# Substitutions in a nanobody against a Cytophagales nucleotidyl transferase domain

The target is a polymerase nucleotidyl transferase domain-containing protein from Cytophagales. The binding site is largely helical, with exposed hydrophobic side chains alongside polar ones.

Target sequence: MDGKQIKELLKANKEHLFVTYPLASLALFGSYAEGTEIEDSDVDILVEFKQPVGFEFIDLSIELENLLQKPVDLVTRQAIKPKLMPYITRQLYYV

Starting binder, a 120-residue nanobody: QVQLVESGGGLVQAGGSLRLSCAASGSDFSVLAMGWYRQAPGKQRELVAAIDDDGIIKYGDFVKGRFTISRGNAKNTVYLQMNSLSVEDTAVYYCAALVVDVNGDLSIYWGQGTQVTVSS

Backbone model:
Amino acid sequence: MDGKQIKELLKANKEHLFVTYPLASLALFGSYAEGTEIEDSDVDILVEFKQPVGFEFIDLSIELENLLQKPVDLVTRQAIKPKLMPYITRQLYYV
Amino acid sequence: QVQLVESGGGLVQAGGSLRLSCAASGSDFSVLAMGWYRQAPGKQRELVAAIDDDGIIKYGDFVKGRFTISRGNAKNTVYLQMNSLSVEDTAVYYCAALVVDVNGDLSIYWGQGTQVTVSS
């Protein structure tokens, strides 16, 4: 599965994901967003939540891995170092 | 760095019981939630049971009162009591922990999994 197919799957499931989880935003970044992925690449996904989360972070990670059939690296916006933000922002694909 | 150590799996006859345990160890982290997920061959990983740091518990729909999650005195240990087991419960059971470090970063840690096999 390539980055285009991942984007299509995420778009097709957007309504379900945003209803199920307290998401403010969901974005693909990294190699799958840029089309530079290799077979062993993790799918990098940036999330923002409307409120603090517990179970929802684990549940979302599992649901995304099941949907994409690939390992998912789920990252919150707060965890991104400010110096990397301009680079990450240019490659984001918002769902 | 966090490590999860799982135990308690194995082979059991239908109608039997097993008790799984999982302990999180390491330094400089707090556990926000711990739980059990399972995966059978050819199926997706699914929630079995989870407990958060406030003691709120949730179960997967298939549990139907047969399993009970509890937390040990240390709060970094969880147990899963599984009763009335059936062949459909055969799977690898994974412990998961959501932790937060001193910087506020969230991470999910997984155990290596323990096999539960229910024979008819």

All structures and outcomes here are computed predictions, not measurements, and real binding may differ. Numbering is sequential along each chain and follows no antibody scheme.

At the start, the binder's CDR1 and CDR2 loops gather around target Phe55, while CDR3 covers target Gly54, Phe57 and Ile58. The framework reaches target Ile58, Ile62 and Asn66. Target Asp59 forms a hydrogen bond with binder Tyr37 and a salt bridge with binder Lys58. Each variant is built on, and compared with, the best design so far, called the baseline.

1. When you change Ile108 to Phe in the binder, predicted affinity for the target falls. Ile108, in CDR3, rests against target Phe57 and Ile58. A rigid aromatic ring may be too bulky there, but the variant cannot be placed reliably on the target, so its contacts are unknown. The baseline stands.

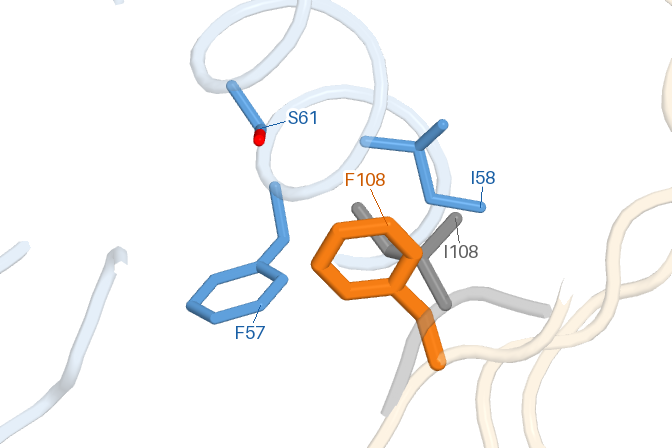
Ile108 to Phe, with the old side chain gray, the new one orange, and target Phe57, Ile58 and Ser61 blue. Only one of the repeated predictions is pictured each time, with dashes for its possible hydrogen bonds; a bond that most other predictions lack is treated as absent in the text.

2. Leu98 to Tyr is predicted to disfavor complex formation. This CDR3 leucine lies against target Gly54, Phe57 and Ile58. The tyrosine variant has no dependable modelled complex, so we can only infer that a larger ring with a polar hydroxyl suits this nonpolar patch poorly. Leu98 stays.

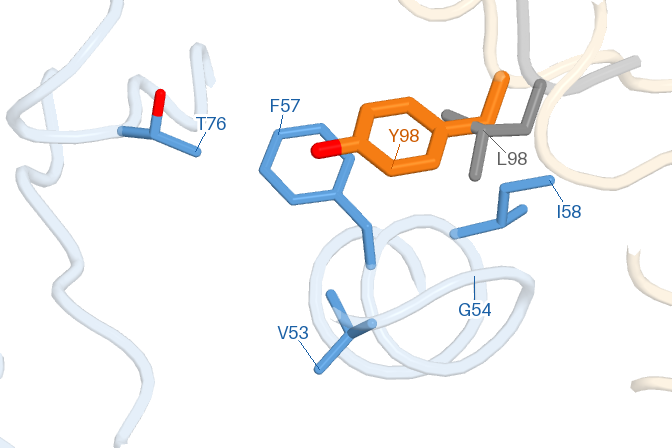
Leu98 to Tyr, with target Val53, Gly54, Phe57, Ile58 and Thr76.

3. Ile108 to Leu is modelled as affinity-enhancing. Leucine meets the same target residues, Phe57 and Ile58, while binder Tyr37 loses its hydrogen bond to target Asp59. These contacts do not explain the gain, though moving the branch one carbon outward may let the same volume fit more comfortably. Leu108 enters the baseline.

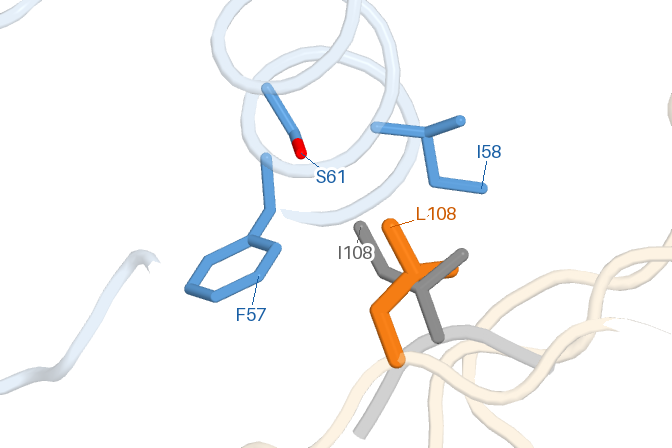
Ile108 to Leu, with target Phe57, Ile58 and Ser61.

4. The Ala33 to Val variant behaves as an improved binder in the prediction. Alanine at this CDR1 position reaches only target Phe55, whereas valine also reaches Gly54 and Ile58. Its added methyl groups probably fill space and bury more hydrophobic surface. Val33 is carried forward.

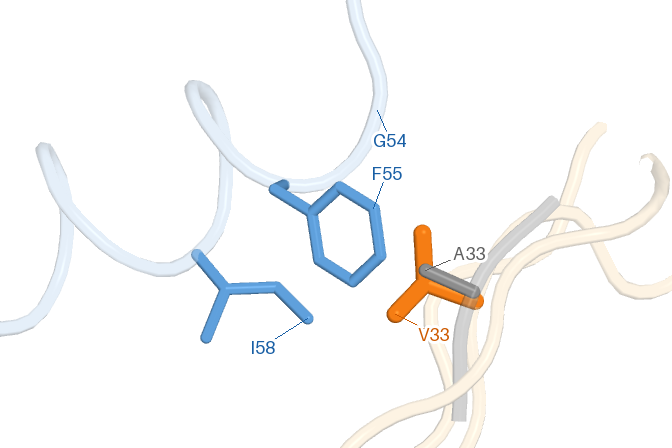
Ala33 to Val, with target Gly54, Phe55 and Ile58.

5. When you put Asp28 to Gly and Asn103 to Pro into the binder, predicted affinity rises. Position 28, in CDR1, makes no lasting contact before or after. In CDR3, Asn103 only grazes target Gln78 and proline has no stable partner, but neighboring Gly104 gains a backbone hydrogen bond to target Thr76. Proline may shape the loop for that bond, although neither substitution can be credited alone. Both are kept.

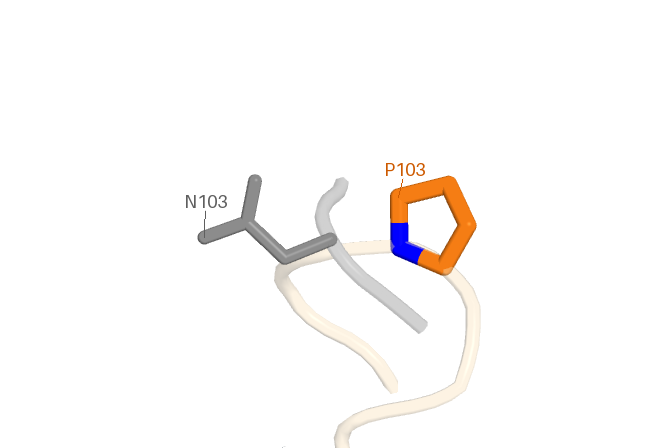
Asn103 to Pro, with no target residue near enough to be drawn.

6. Asp52 to Thr is expected to leave complex formation essentially unaffected. Both side chains lean on target Phe55 from CDR2, which suggests that this contact does not need the negative charge. The baseline retains Asp52.

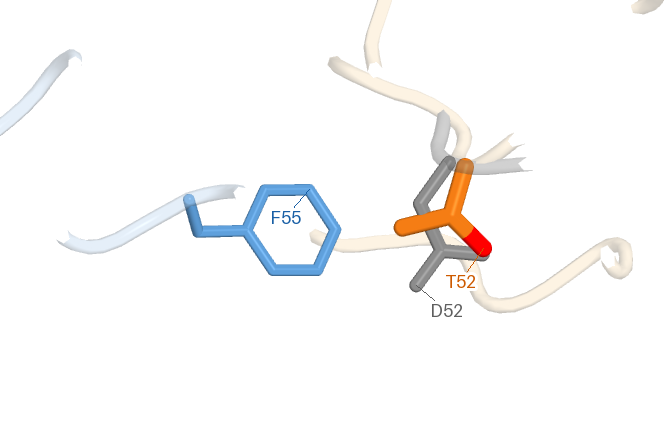
Asp52 to Thr, beside target Phe55.

7. Ile51 to Val together with Asp105 to Ala is computed to enhance affinity. Position 51, in CDR2, only brushes target Phe55 in either form. In CDR3, Asp105 touches target Ala79, while alanine touches both Gln78 and Ala79. A small, uncharged side chain may let the loop settle closer without the cost of stripping water from a carboxylate, but this pair cannot assign the credit. Both substitutions join the baseline.

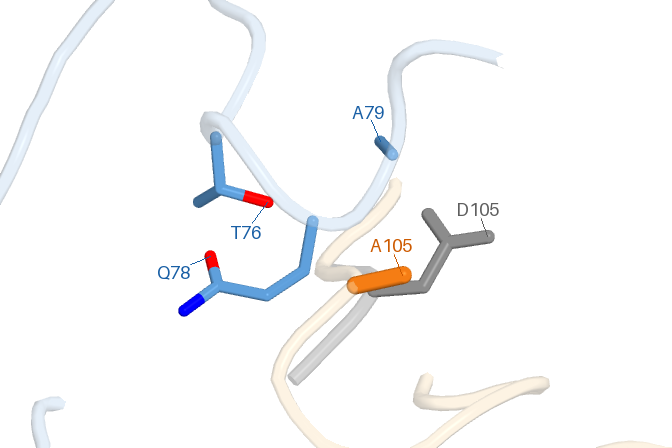
Asp105 to Ala, with target Thr76, Gln78 and Ala79.

8. The Val51 to Ile variant is predicted to bind about as well as the baseline. Contact with target Phe55 remains marginal. Since undoing this half of the previous pair makes little difference, Ala105 is the likely source of that gain. Val51 stays.

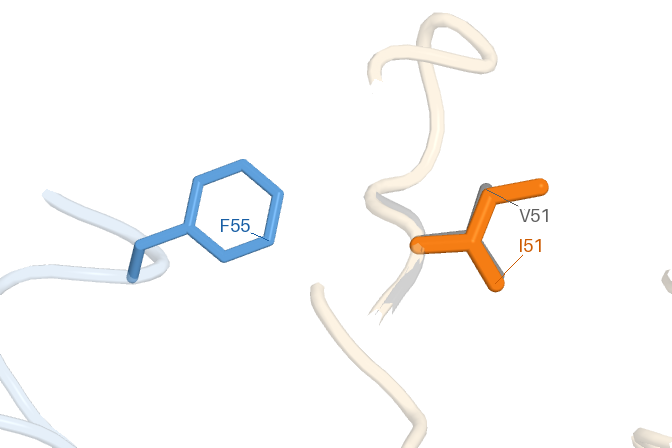
Val51 to Ile, beside target Phe55.

9. When you introduce Val51 to Thr and Ala105 to Pro, predicted affinity falls. Thr51 still just skims target Phe55, and Pro105 still meets target Gln78 and Ala79. However, binder Gly104 and Leu106 lose the backbone hydrogen bonds they make to target Thr76 in the baseline, and Leu106 no longer rests against it. Proline's constrained backbone may distort the loop, though Thr51 could also contribute. Neither is kept.

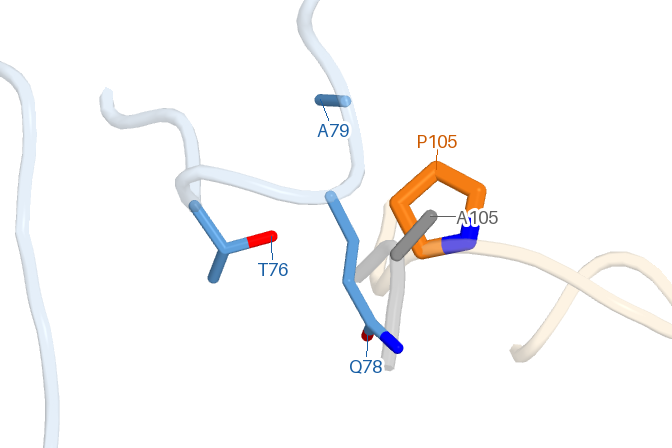
Ala105 to Pro, with target Thr76, Gln78 and Ala79.

10. Val33 to Trp combined with Lys58 to Leu is predicted to disfavor complex formation strongly. Trp33 keeps target Gly54 and Phe55 but gives up target Ile58. In CDR2, Leu58 contacts target Phe55 as lysine does, yet binder Asp52 and Ile56 both lose touch with that ring. The large indole may disrupt the fit around Phe55, although this variant does not separate the substitutions. The baseline stands.

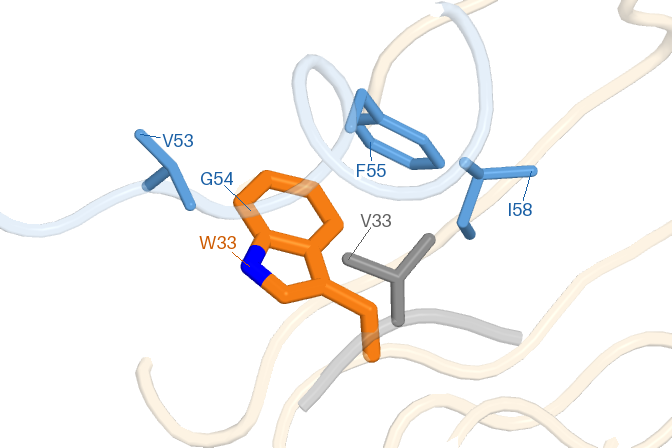
Val33 to Trp, with target Val53, Gly54, Phe55 and Ile58.

11. Ala105 to Asp is modelled as affinity-reducing. Aspartate keeps target Ala79 but loses Gln78, and the backbone hydrogen bond from binder Leu106 to target Thr76 disappears. The salt bridge between binder Lys58 and target Asp59, absent from the baseline, returns without offsetting the loss. This reversal supports the case for Ala105, which stays.

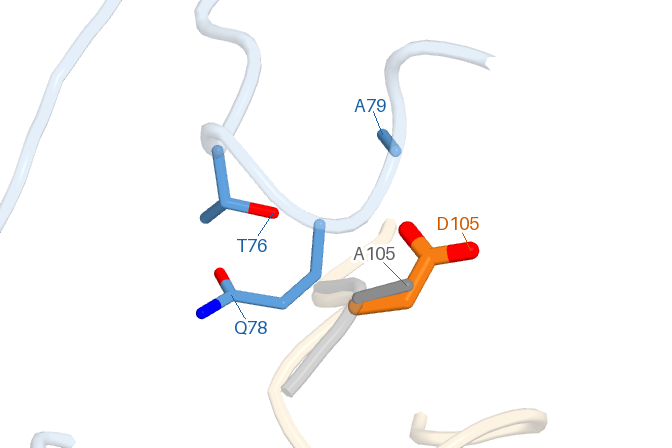
Ala105 to Asp, with target Thr76, Gln78 and Ala79.

12. The variant with Val51 to Pro and Lys58 to Trp is predicted to be a severely compromised binder. Pro51 gains a backbone-to-backbone hydrogen bond with target Phe55, and Trp58 stays against that residue. But binder Val33 loses target Phe55 and Ile58, and binder Ile56 also loses Phe55. The new bond appears to be poor compensation for the disturbed hydrophobic packing. Both substitutions are dropped.

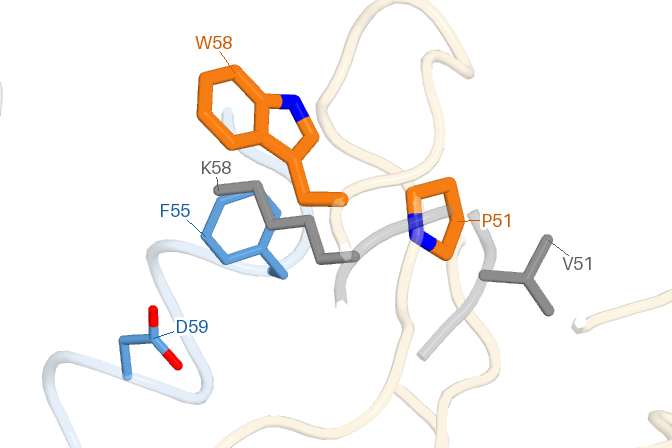
Lys58 to Trp and Val51 to Pro, with target Phe55 and Asp59.

13. When you change only Lys58 to Trp, predicted affinity falls sharply. Tryptophan still touches target Phe55, and binder Leu47 now does too, but binder Asp52 and Ile56 lose their hold on it. The bulky ring probably rearranges how CDR2 cradles Phe55, and it is enough to cause a large loss without Pro51. Lys58 remains.

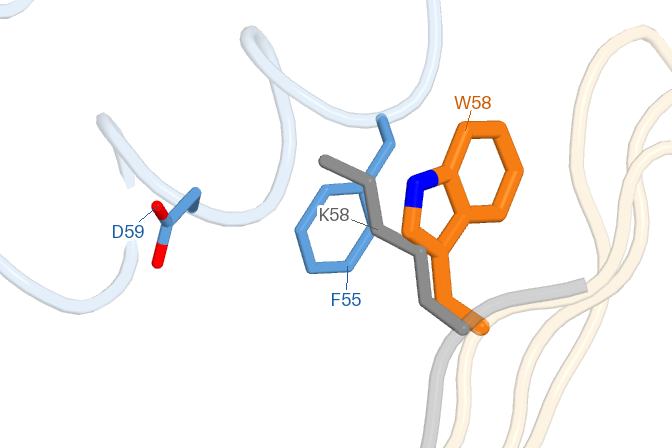
Lys58 to Trp, with target Phe55 and Asp59.

14. Ala105 to Leu is expected to disfavor complex formation. Leucine keeps target Gln78 and Ala79, binder Leu32 gains contact with target Gly54, and binder Lys58 pairs with target Asp59. Yet binder Leu106 loses its backbone hydrogen bond to target Thr76, as in the Pro105 and Asp105 variants. Removing the charge thus seems insufficient, and alanine's small size probably matters too. Ala105 stays.

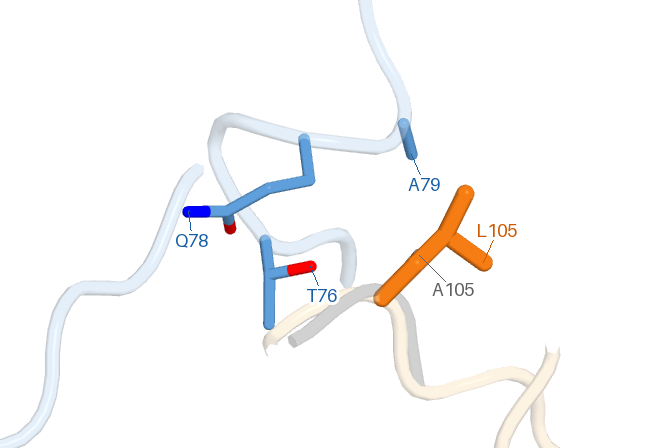
Ala105 to Leu, with target Thr76, Gln78 and Ala79.

15. Val51 to Asp with Gly104 to Val is computed to reduce affinity. Asp51 remains at the fringe of target Phe55. Val104 trades glycine's backbone hydrogen bond to target Thr76 for a glancing contact with target Gln78. Binder Ala105 loses Gln78, and binder Leu106 loses its own bond to Thr76. The loop may need a backbone shape that glycine adopts more easily, though a charge at position 51 could also be costly. Neither is kept.

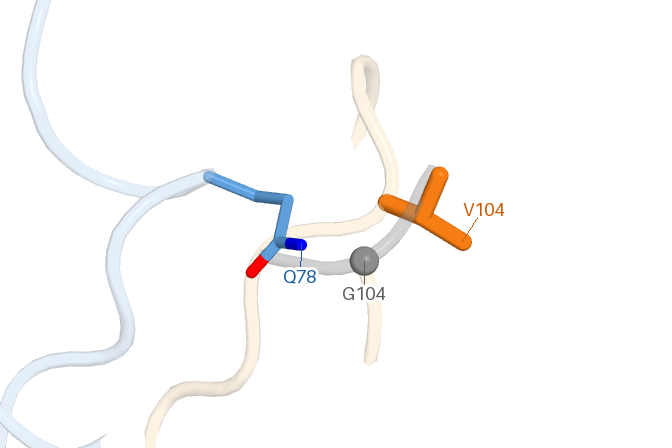
Gly104 to Val, beside target Gln78.

16. The variant with Leu98 to Val and Leu106 to Phe behaves as a weaker binder in the prediction. The shorter Val98 retains target Phe57 and Ile58 but no longer reaches Gly54. Phe106 preserves leucine's contacts with target Phe57 and Thr76, including the backbone bond, and adds target Val53. Binder Leu32 also meets target Gly54, and the Lys58 salt bridge to target Asp59 returns. A gap at position 98 or crowding at 106 may outweigh these additions, but the contacts cannot say which. The baseline stands.

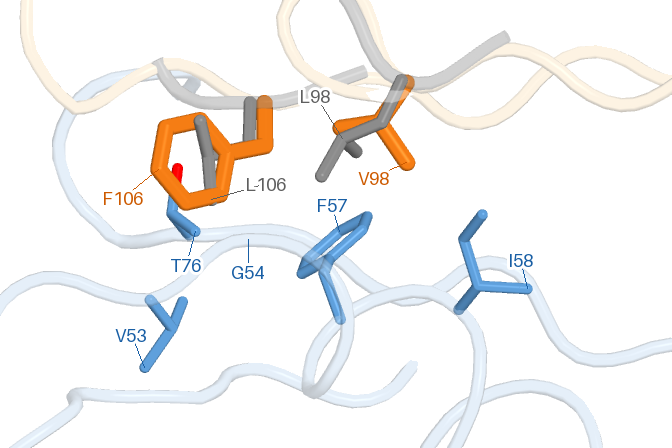
Leu106 to Phe and Leu98 to Val, with target Val53, Gly54, Phe57, Ile58 and Thr76.

17. When you change Lys58 to Leu alone, predicted affinity holds about level. Both side chains lie against target Phe55, so lysine probably contributes through its hydrocarbon stem more than its charge. This also points to Trp33 as the main cause of the large loss in variant 10. The baseline keeps Lys58.

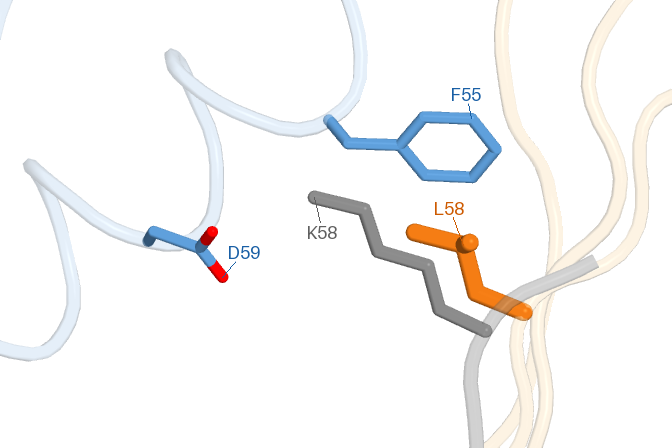
Lys58 to Leu, with target Phe55 and Asp59.

The best design overall is variant 7, which carries Asp28 to Gly, Ala33 to Val, Ile51 to Val, Asn103 to Pro, Asp105 to Ala and Ile108 to Leu. It is predicted to bind far better than the starting nanobody, and its interface is modelled with confidence.

Final sequence: QVQLVESGGGLVQAGGSLRLSCAASGSGFSVLVMGWYRQAPGKQRELVAAVDDDGIIKYGDFVKGRFTISRGNAKNTVYLQMNSLSVEDTAVYYCAALVVDVPGALSLYWGQGTQVTVSS

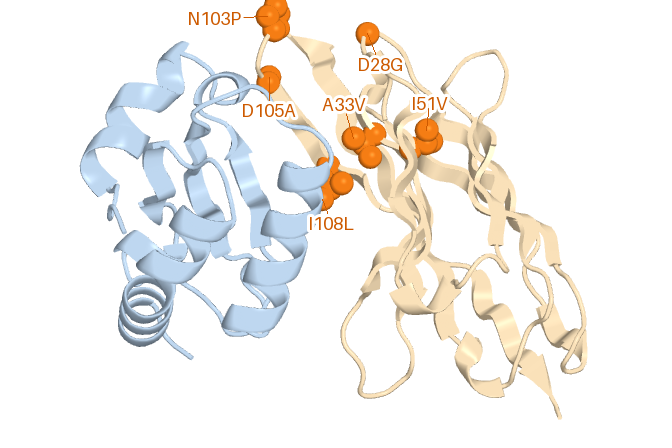
The whole final complex, with the target pale blue, the binder pale orange, and side chains that differ from the start as orange spheres.

Against this target, the predictions favor medium-sized aliphatic side chains over the patch formed by target Gly54, Phe55, Phe57 and Ile58: valine at binder position 33 and leucine at 98 and 108. Binder Ala50, Asp52, Ile56 and Lys58 surround target Phe55, with threonine tolerated at 52 and leucine at 58, while valine and isoleucine serve about equally at 51. Framework Tyr37, Trp110 and Gln44, which no variant tests, extend the interface to target Ile62 and Asn66.

Near target Thr76, Gln78 and Ala79, the predictions favor a CDR3 with glycine at 104 and a small alanine at 105, where the backbones of binder Gly104 and Leu106 can hydrogen-bond to Thr76. They argue against larger residues at 105, against aromatic rings at 98 and 108, and most strongly against tryptophan at binder positions 33 and 58. An added contact or salt bridge is not expected to be worth disturbing the hydrophobic packing or those backbone bonds.